Nanobody swaps against a TraR/DksA family transcriptional regulator

The target is a TraR/DksA family transcriptional regulator from Gammaproteobacteria, and the binder is a nanobody. Residues are numbered sequentially along each chain as shown.

Target: MDTKQIKNKLLAQRAELLRRVAAIKADFAQGKPADFSEQTTESENDDVLRSLRLEAETEIRQINRALEQIDAGEYGTCERCGDAIPAGRLEAIPEATLCTRCA
Starting binder: QVQLQESGGGLVQSGGSLRLSCAASRNISSILFMGWYRQAPGNQRELVASIFRSGRTSYVDSVKGRFTISRDIAENTVYLQMNSLNPEDTAVYYCKGVTFESGRFKSYWGKGTQVTVSS

The predicted pose of the binder on its target:
């Protein structure tokens, strides 16, 4: 997969994650989501939503770093040790910026 | 649409072990959150153990060190290994999955499986 295809894939993934974050923020602004409030306590639903937001924001940060590497012509090089990131790892996790040892 | 089916519940003596399974009708790698909840009579349903798509897990304090949530992506199944059971663990255990589809979070629940721990 060439760098242009990888960049387009990362941008699509980021857009989806941004939609998730926006949905969670909207739910907190309105109180509680209907699906989460039916058969659990409100605090347990809030904790799950906070964890889902944290997961999405972490993935967005990883994608942004990978996009920066692409723009700098450094995609596929481990940010910690400088070794090449294995092609199989990049196929599974296009947003990876660290090799398996440094991750 | 995700269908969830729990199994592995039953009657067990205090100190015993059970393993619950939650089989999903679709690829669990696309499910953002899978959780085990339990509900005893007269109580609200409570979250017991969680596994996120990232593989991160968390537990309510009362089960830490005794319960382990895990998954097998190839089998589309999430497990709850319950060790050192005591009568306070008696409840109906439910599996929940959460997806994000068409701009919304969607929740899916299994029908539940009874766990009864005798003293």
């Amino acid at each position: 997969m060439d760098t242009k295809q990888i960049k387009n894939k990362l941008l699509a993934q980021r857009a989806e994650l941004l939609r998730r974050v926006a949905a969670i923020k909207a739910d907190f602004a309105q109180g509680k989501p209907a699906d989460f409030s039916e058969q659990t306590t409100e605090s347990e639903n809030d904790d799950v939503l906070r964890s889902l937001r944290l997961e999405a924001e972490t993935e967005i940060r990883q994608i942004n770093r990978a996009l920066e590497q692409i723009d700098a012509g450094e995609y596929g090089t481990c940010e910690r040790c400088g070794d090449a990131i294995p092609a199989g790892r990049l196929e599974a996790i296009p947003e990876a910026t660290l090799c398996t040892r440094c991750a | 649409q995700v269908q969830l089916q729990e199994s592995g519940g039953g009657l067990v003596q205090s100190g015993g072990s059970l393993r619950l399974s939650c089989a999903a009708s679709r690829n669990i790698s696309s499910i953002l959150f899978m959780g085990w909840y339990r509900q005893a009579p007269g109580n609200q349903r409570e979250l017991v153990a969680s596994i996120f798509r990232s593989g991160r897990t968390s537990y309510v304090d009362s089960v830490k060190g005794r319960f382990t949530i895990s998954r097998d992506i190839a089998e589309n199944t999430v497990y709850l290994q319950m060790n050192s059971l005591n009568p306070e663990d008696t409840a109906v255990y439910y599996c929940k999955g959460v997806t994000f589809e068409s701009g919304r979070f969607k929740s899916y629940w299994g029908k539940g499986t009874q766990v009864t721990v005798s003293s």

Every structure and every outcome below is a prediction model's opinion of the interface; nothing here has been measured in a lab.

1. Q: Phe33 sits in the binder's CDR1. What does the swap F33E do to the starting design?
A: F33E ranks about level with the starting design, which stays the running best. Phe33 packs against the target's Val48, and Glu33 still does. Trading an aromatic ring for a negative charge changes little here, so this position is probably tolerant.

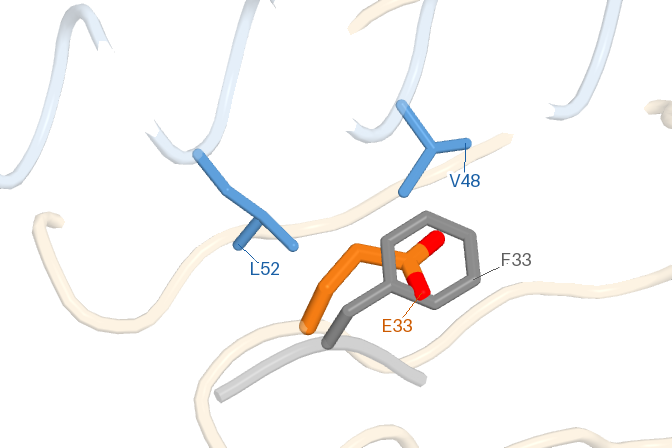
Close-up of F33E with target residues Val48 and Leu52; the old side chain is gray, the new one orange and the target's residues blue. In every panel, a dashed line is a polar contact in that particular model; only those that persist from model to model count as bonds in the text.

2. Q: Three swaps come together: F33L in CDR1, R56P in CDR2 and F105L in CDR3. How does this candidate compare?
A: The triple swap F33L, R56P, F105L is predicted to bind far worse, and the starting design remains the running best. Before the change, Phe33 touches Val48, Phe105 packs on Ile24 and Leu52, and Arg56 makes a hydrogen bond to Ser51 and a salt bridge with Glu55, all on the target. The model cannot place the new candidate with confidence, so its contacts are unknown. Proline cannot replace arginine's charge, which may contribute, but the three swaps cannot be told apart.

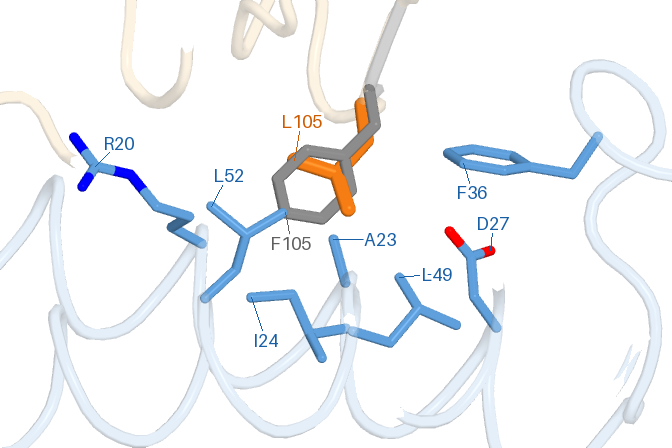
Close-up of F105L with target residues Arg20, Ala23, Ile24, Asp27, Phe36, Leu49 and Leu52.

3. Q: Lys96 lies in CDR3. What follows from K96R, which keeps the positive charge?
A: K96R is predicted to improve binding and becomes the running best. Lys96 only grazes the target's Phe36 and Asn45, whereas Arg96 packs against Phe36 and hydrogen-bonds to Asn45. The binder's Ser107 also gains contact with Phe36, and Trp109 with Gln39. Some contacts go: Tyr37 with Thr40, Phe100 with Glu16, and a backbone hydrogen bond from Leu47 to Glu44. Arginine's larger, flatter charged group probably suits this spot better than lysine's.

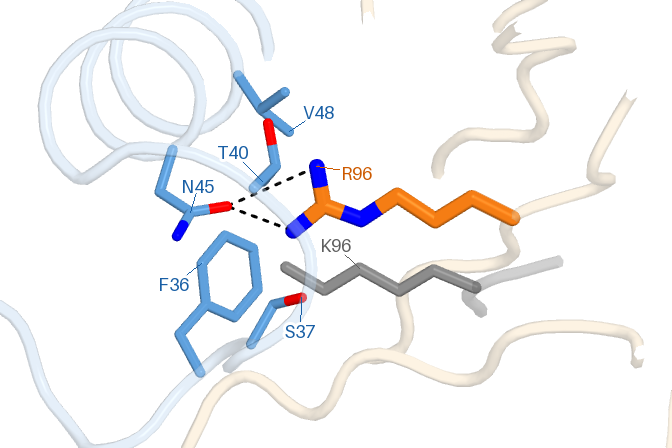
Close-up of K96R with target residues Phe36, Ser37, Thr40, Asn45 and Val48.

4. Q: Ser107 is near the end of CDR3. How does the running best respond to S107K?
A: S107K is much less likely to bind, by the model, so the design with Arg96 is kept. Ser107 packs on the target's Phe36, while Lys107 hardly meets it. Nearby, Val98 and Phe105 also lose Phe36, and Arg45 loses its hydrogen bond to Gln39; Phe105 picks up Ala23. A long, charged side chain probably fits poorly where a small one sat.

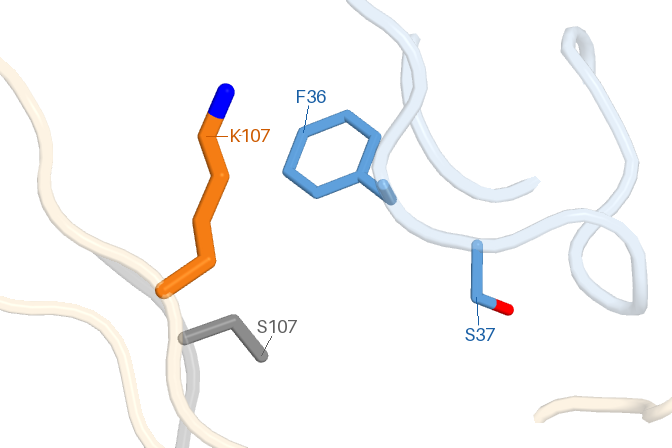
Close-up of S107K with target residues Phe36 and Ser37.

5. Q: Another candidate carries three swaps: L32F in CDR1, F52P in CDR2 and R96I in CDR3. Where does it rank?
A: The combination L32F, F52P, R96I ranks far lower, and the running best is unchanged. In that design Leu32 packs on the target's Arg20, Phe52 on Ser51, Leu52 and Glu55, and Arg96 on Phe36 with a hydrogen bond to Asn45. No trustworthy placement emerges for the new candidate. Isoleucine's side chain cannot form hydrogen bonds, so the link to Asn45 is probably missed, though the blame cannot be divided among the three.

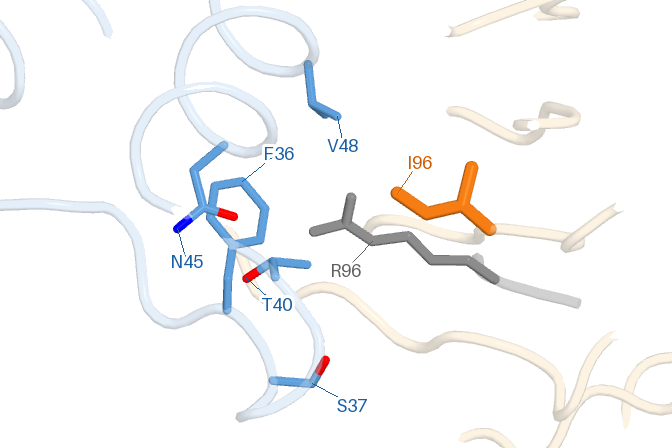
Close-up of R96I with target residues Phe36, Ser37, Thr40, Asn45 and Val48.

6. Q: What if CDR1 residue Leu32 alone becomes a much larger aromatic, L32W?
A: L32W is predicted to impair binding, and the running best keeps Leu32. Trp32 still packs on the target's Arg20 and even adds Leu17, so the contacts do not explain the drop. The extra bulk may carry a cost that they don't show.

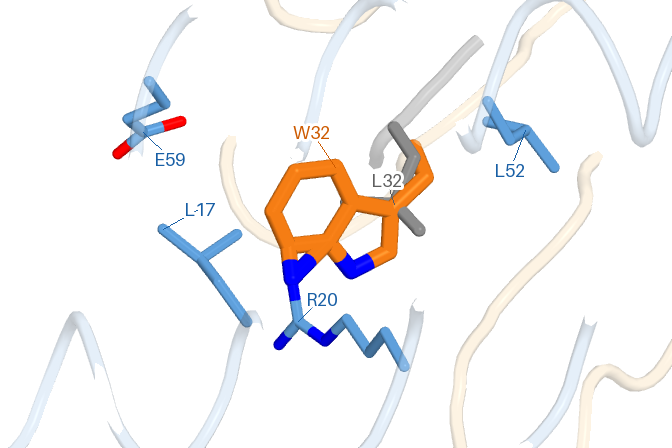
Close-up of L32W with target residues Leu17, Arg20, Leu52 and Glu59.

7. Q: Three swaps arrive at once: F33H in CDR1, F52K in CDR2 and F105L in CDR3. What is the verdict?
A: Together, F33H, F52K and F105L are expected to enhance affinity, and all three are carried forward in a new running best. His33 keeps the contact with the target's Val48. Lys52 holds on to Leu52 and Glu55 but gives up Ser51, and Leu105 keeps Ile24 and Phe36 but gives up Leu49 and Leu52. Elsewhere, Phe100 meets Glu16, and the backbones of Arg45 and Leu47 hydrogen-bond to Thr40 and Glu44. A polar side chain at 52 may suit Glu55 better than a greasy ring, but the credit belongs to the set.

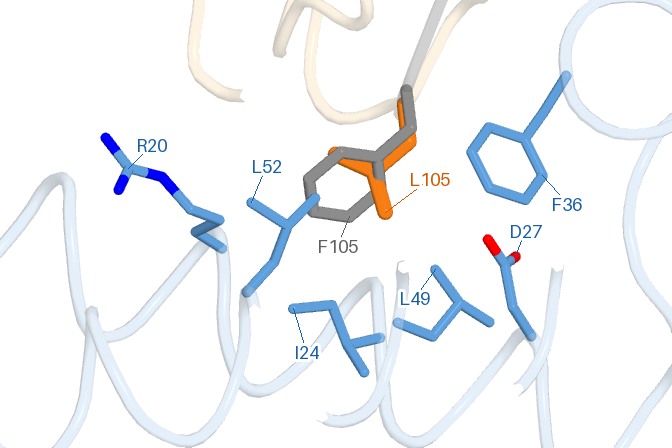
Close-up of F105L with target residues Arg20, Ile24, Asp27, Phe36, Leu49 and Leu52.

8. Q: Ser54 is a small polar residue in CDR2. What does S54A cost or gain?
A: S54A ranks lower, so Ser54 stays in the running best. Ser54 hydrogen-bonds to the target's Glu55; Ala54 has no lasting contact. The backbone hydrogen bond from Leu47 to Glu44 disappears too. Alanine's side chain has no polar group to offer Glu55, which probably accounts for at least part of the loss.

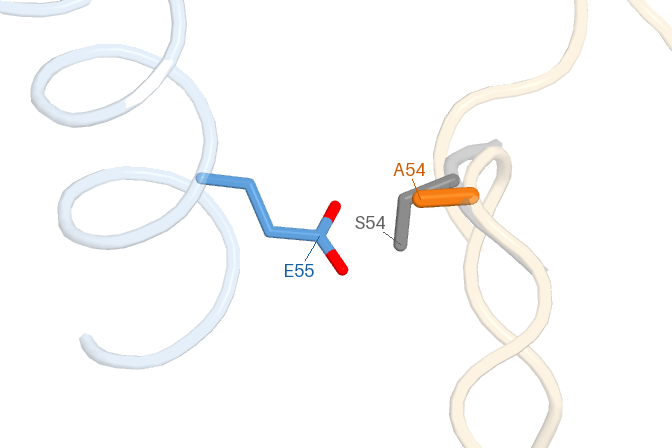
Close-up of S54A with target residue Glu55.

9. Q: How does a candidate with L32R in CDR1 plus V98S and G103L in CDR3 fare?
A: With L32R, V98S and G103L combined, binding is predicted to be far worse, and the running best stands. There, Leu32 packs on the target's Arg20 and Leu52, Val98 packs on Phe36, and Gly103 lightly touches Ala23. The model finds no reliable placement for the new candidate. Putting a positive charge near Arg20 may be one problem, but the swaps are not separated.

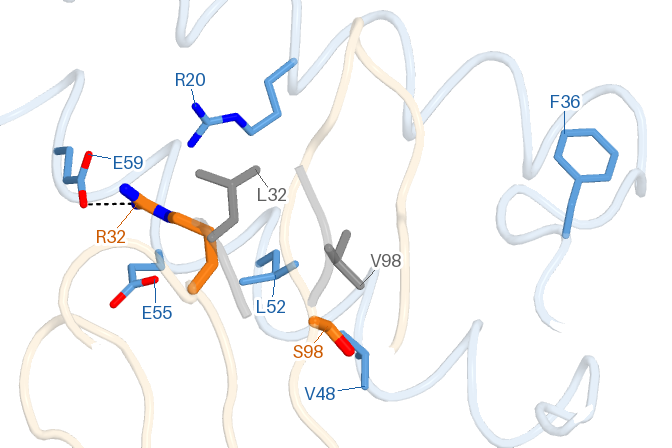
Close-up of L32R and V98S with target residues Arg20, Phe36, Val48, Leu52, Glu55 and Glu59.

10. Q: Arg104 is in CDR3. Is lysine, with the same charge, an equal stand-in, as in R104K?
A: No: R104K is expected to reduce affinity sharply, and Arg104 is retained. Arg104 forms a salt bridge with the target's Asp35, while Lys104 makes no steady contact. Lys106 also loses its packing on Asp35, and Ser107 loses hydrogen bonds to the backbones of Asp35 and Phe36. Since the charge is unchanged, arginine's size and shape probably matter here.

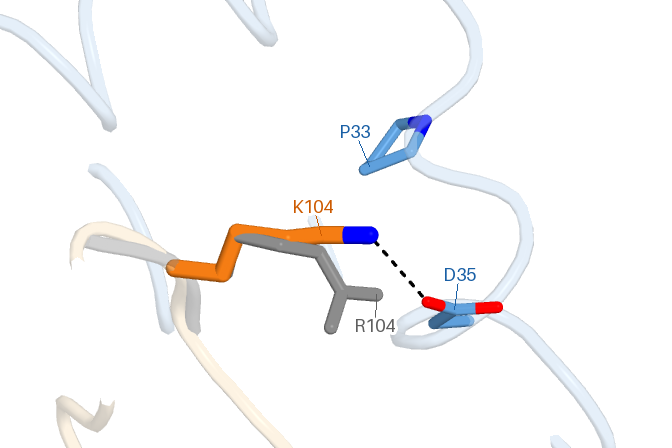
Close-up of R104K with target residues Pro33 and Asp35.

11. Q: Phe100 is a CDR3 aromatic. What does a negative charge there do, as in F100D?
A: F100D ranks far lower, leaving the running best in place. Phe100 packs on the target's Glu16, Arg19, Arg20 and Ala23. Asp100 gains a salt bridge with Arg20, but loses Arg19 and Ala23 and brings its charge close to that of Glu16. Lys106 loses Asp35, and Ser107 its hydrogen bond to the backbone of Phe36. One salt bridge probably does not make up for the lost aromatic surface.

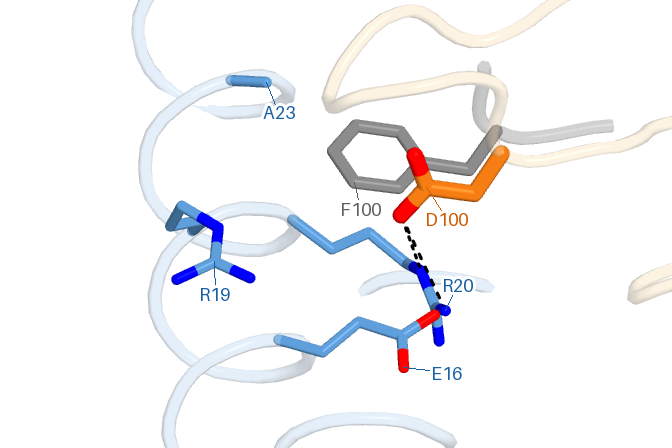
Close-up of F100D with target residues Glu16, Arg19, Arg20 and Ala23.

12. Q: Leu105 and isoleucine have the same atoms, arranged differently. Does L105I matter in CDR3?
A: It does: L105I is predicted to bind far worse, and Leu105 remains. Ile105 still packs on the target's Ile24 and Phe36, but Arg104 loses its salt bridge with Asp35 and Ser107 its backbone-to-backbone hydrogen bond there. Trp109 gains Ser37. The different branching probably disturbs the neighboring residues more than the contacts of residue 105 itself.

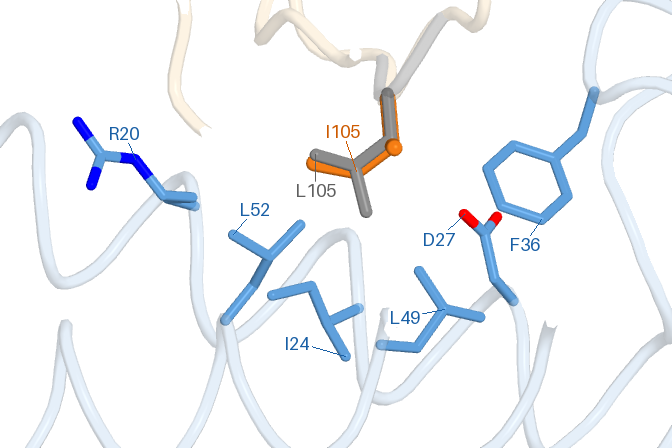
Close-up of L105I with target residues Arg20, Ile24, Asp27, Phe36, Leu49 and Leu52.

13. Q: Lys52 in CDR2 can be made short and neutral with K52S. What changes?
A: Very little: K52S ranks about the same, and the running best keeps Lys52. Lys52 packs on the target's Leu52 and Glu55; Ser52 gives up Leu52 but hydrogen-bonds to Glu55. Ser54 adds a backbone hydrogen bond to Glu55, and Leu105 trades Ile24 for Leu52. Both side chains are polar, which may be why either is accepted beside Glu55.

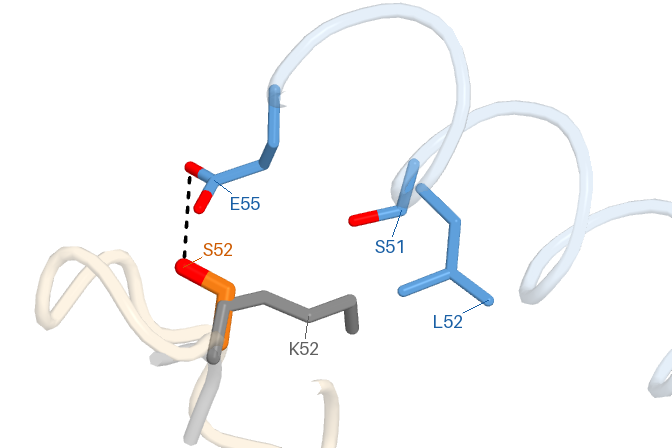
Close-up of K52S with target residues Ser51, Leu52 and Glu55.

14. Q: Methionine is greasy like phenylalanine, but has no ring. How does F100M rank?
A: F100M is much less likely to bind, by the model, and Phe100 stays. Met100 still packs on the target's Arg19, Arg20 and Ala23, losing only Glu16. That modest change hardly explains so large a drop; the missing aromatic ring is a plausible cause.

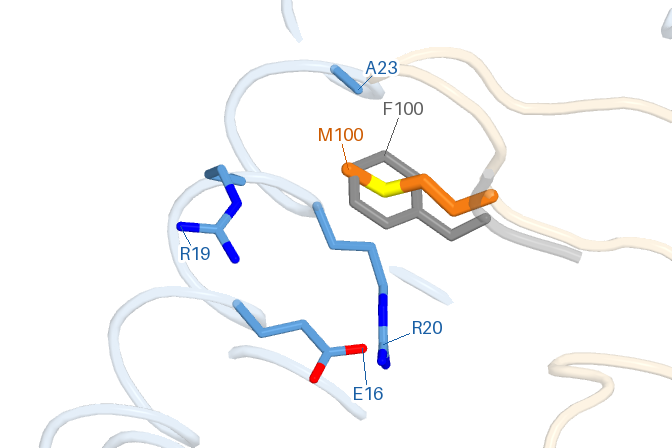
Close-up of F100M with target residues Glu16, Arg19, Arg20 and Ala23.

15. Q: Ser58, in CDR2, has no steady contact with the target. What does S58K bring?
A: S58K is predicted to bind better and becomes the running best. Lys58 forms a salt bridge with the target's Asp47, a pairing of opposite charges that probably helps. Around Glu44, Tyr37 gains packing and a hydrogen bond, and Leu47 gains packing but loses its backbone hydrogen bond.

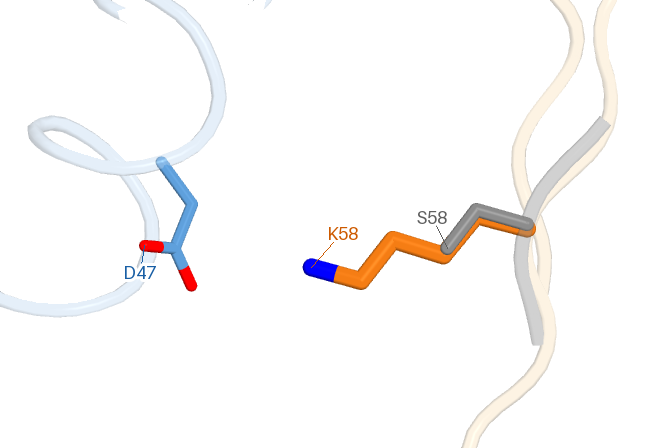
Close-up of S58K with target residue Asp47.

16. Q: What does a positive charge at CDR3 position 100 do, as in F100R?
A: F100R is predicted to impair binding severely, and the running best is unchanged. Phe100 packs here on the target's Arg19, Arg20 and Ala23. The model has no confident placement for Arg100, but a positive charge facing two arginines is probably unwelcome.

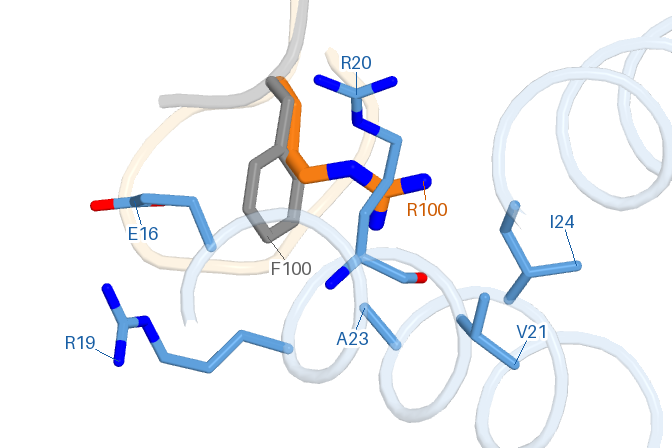
Close-up of F100R, the variant laid onto the earlier design's pose, with target residues Glu16, Arg19, Arg20, Val21, Ala23 and Ile24.

The overall best is therefore the candidate from trial 15, which carries F33H, F52K, S58K, K96R and F105L and is predicted to bind far better than the starting design.

Final binder: QVQLQESGGGLVQSGGSLRLSCAASRNISSILHMGWYRQAPGNQRELVASIKRSGRTKYVDSVKGRFTISRDIAENTVYLQMNSLNPEDTAVYYCRGVTFESGRLKSYWGKGTQVTVSS

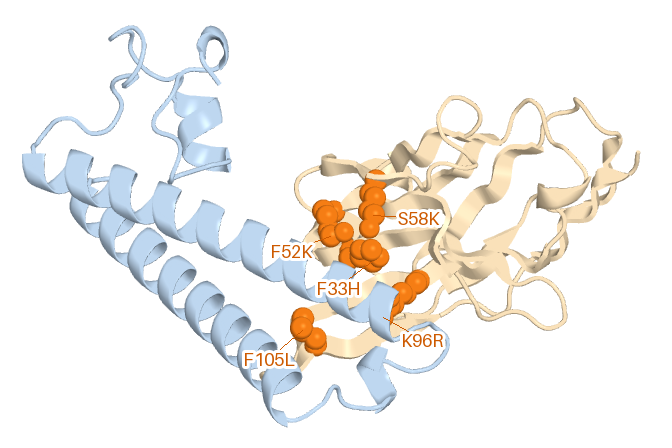
The whole final complex, with the target pale blue, the binder pale orange and the side chains that differ from the start as orange spheres.

What this target wants from a binder

The predictions favor a CDR3 anchored by Phe100 against the target's Arg19, Arg20 and Ala23. Aspartate, methionine and arginine each fall far behind there, so an aromatic looks important. Leucine suits 105, beside Ile24 and Phe36; isoleucine does not, while leucine's edge over phenylalanine was never tested alone. Arginine is favored over lysine at both 96, near Phe36 and Asn45, and 104, facing Asp35. Position 107 favors small serine over lysine.

In CDR2, the acidic residues Asp47 and Glu55 favor polar or positive partners: Lys58, Ser54, and either lysine or serine at 52. Arg56 pairs with Glu55, but its replacement by proline was seen only within a failing group.

In CDR1, leucine at 32 is favored over tryptophan; phenylalanine and arginine there appear only in failing groups. Position 33 is more forgiving: phenylalanine and glutamate rank alike, and histidine arrives within a successful group.

The predictions advise against removing the ring at 100, swapping Arg104 for lysine, or placing a long charged chain at 107. They also warn that kept contacts are no guarantee, as L32W and L105I show.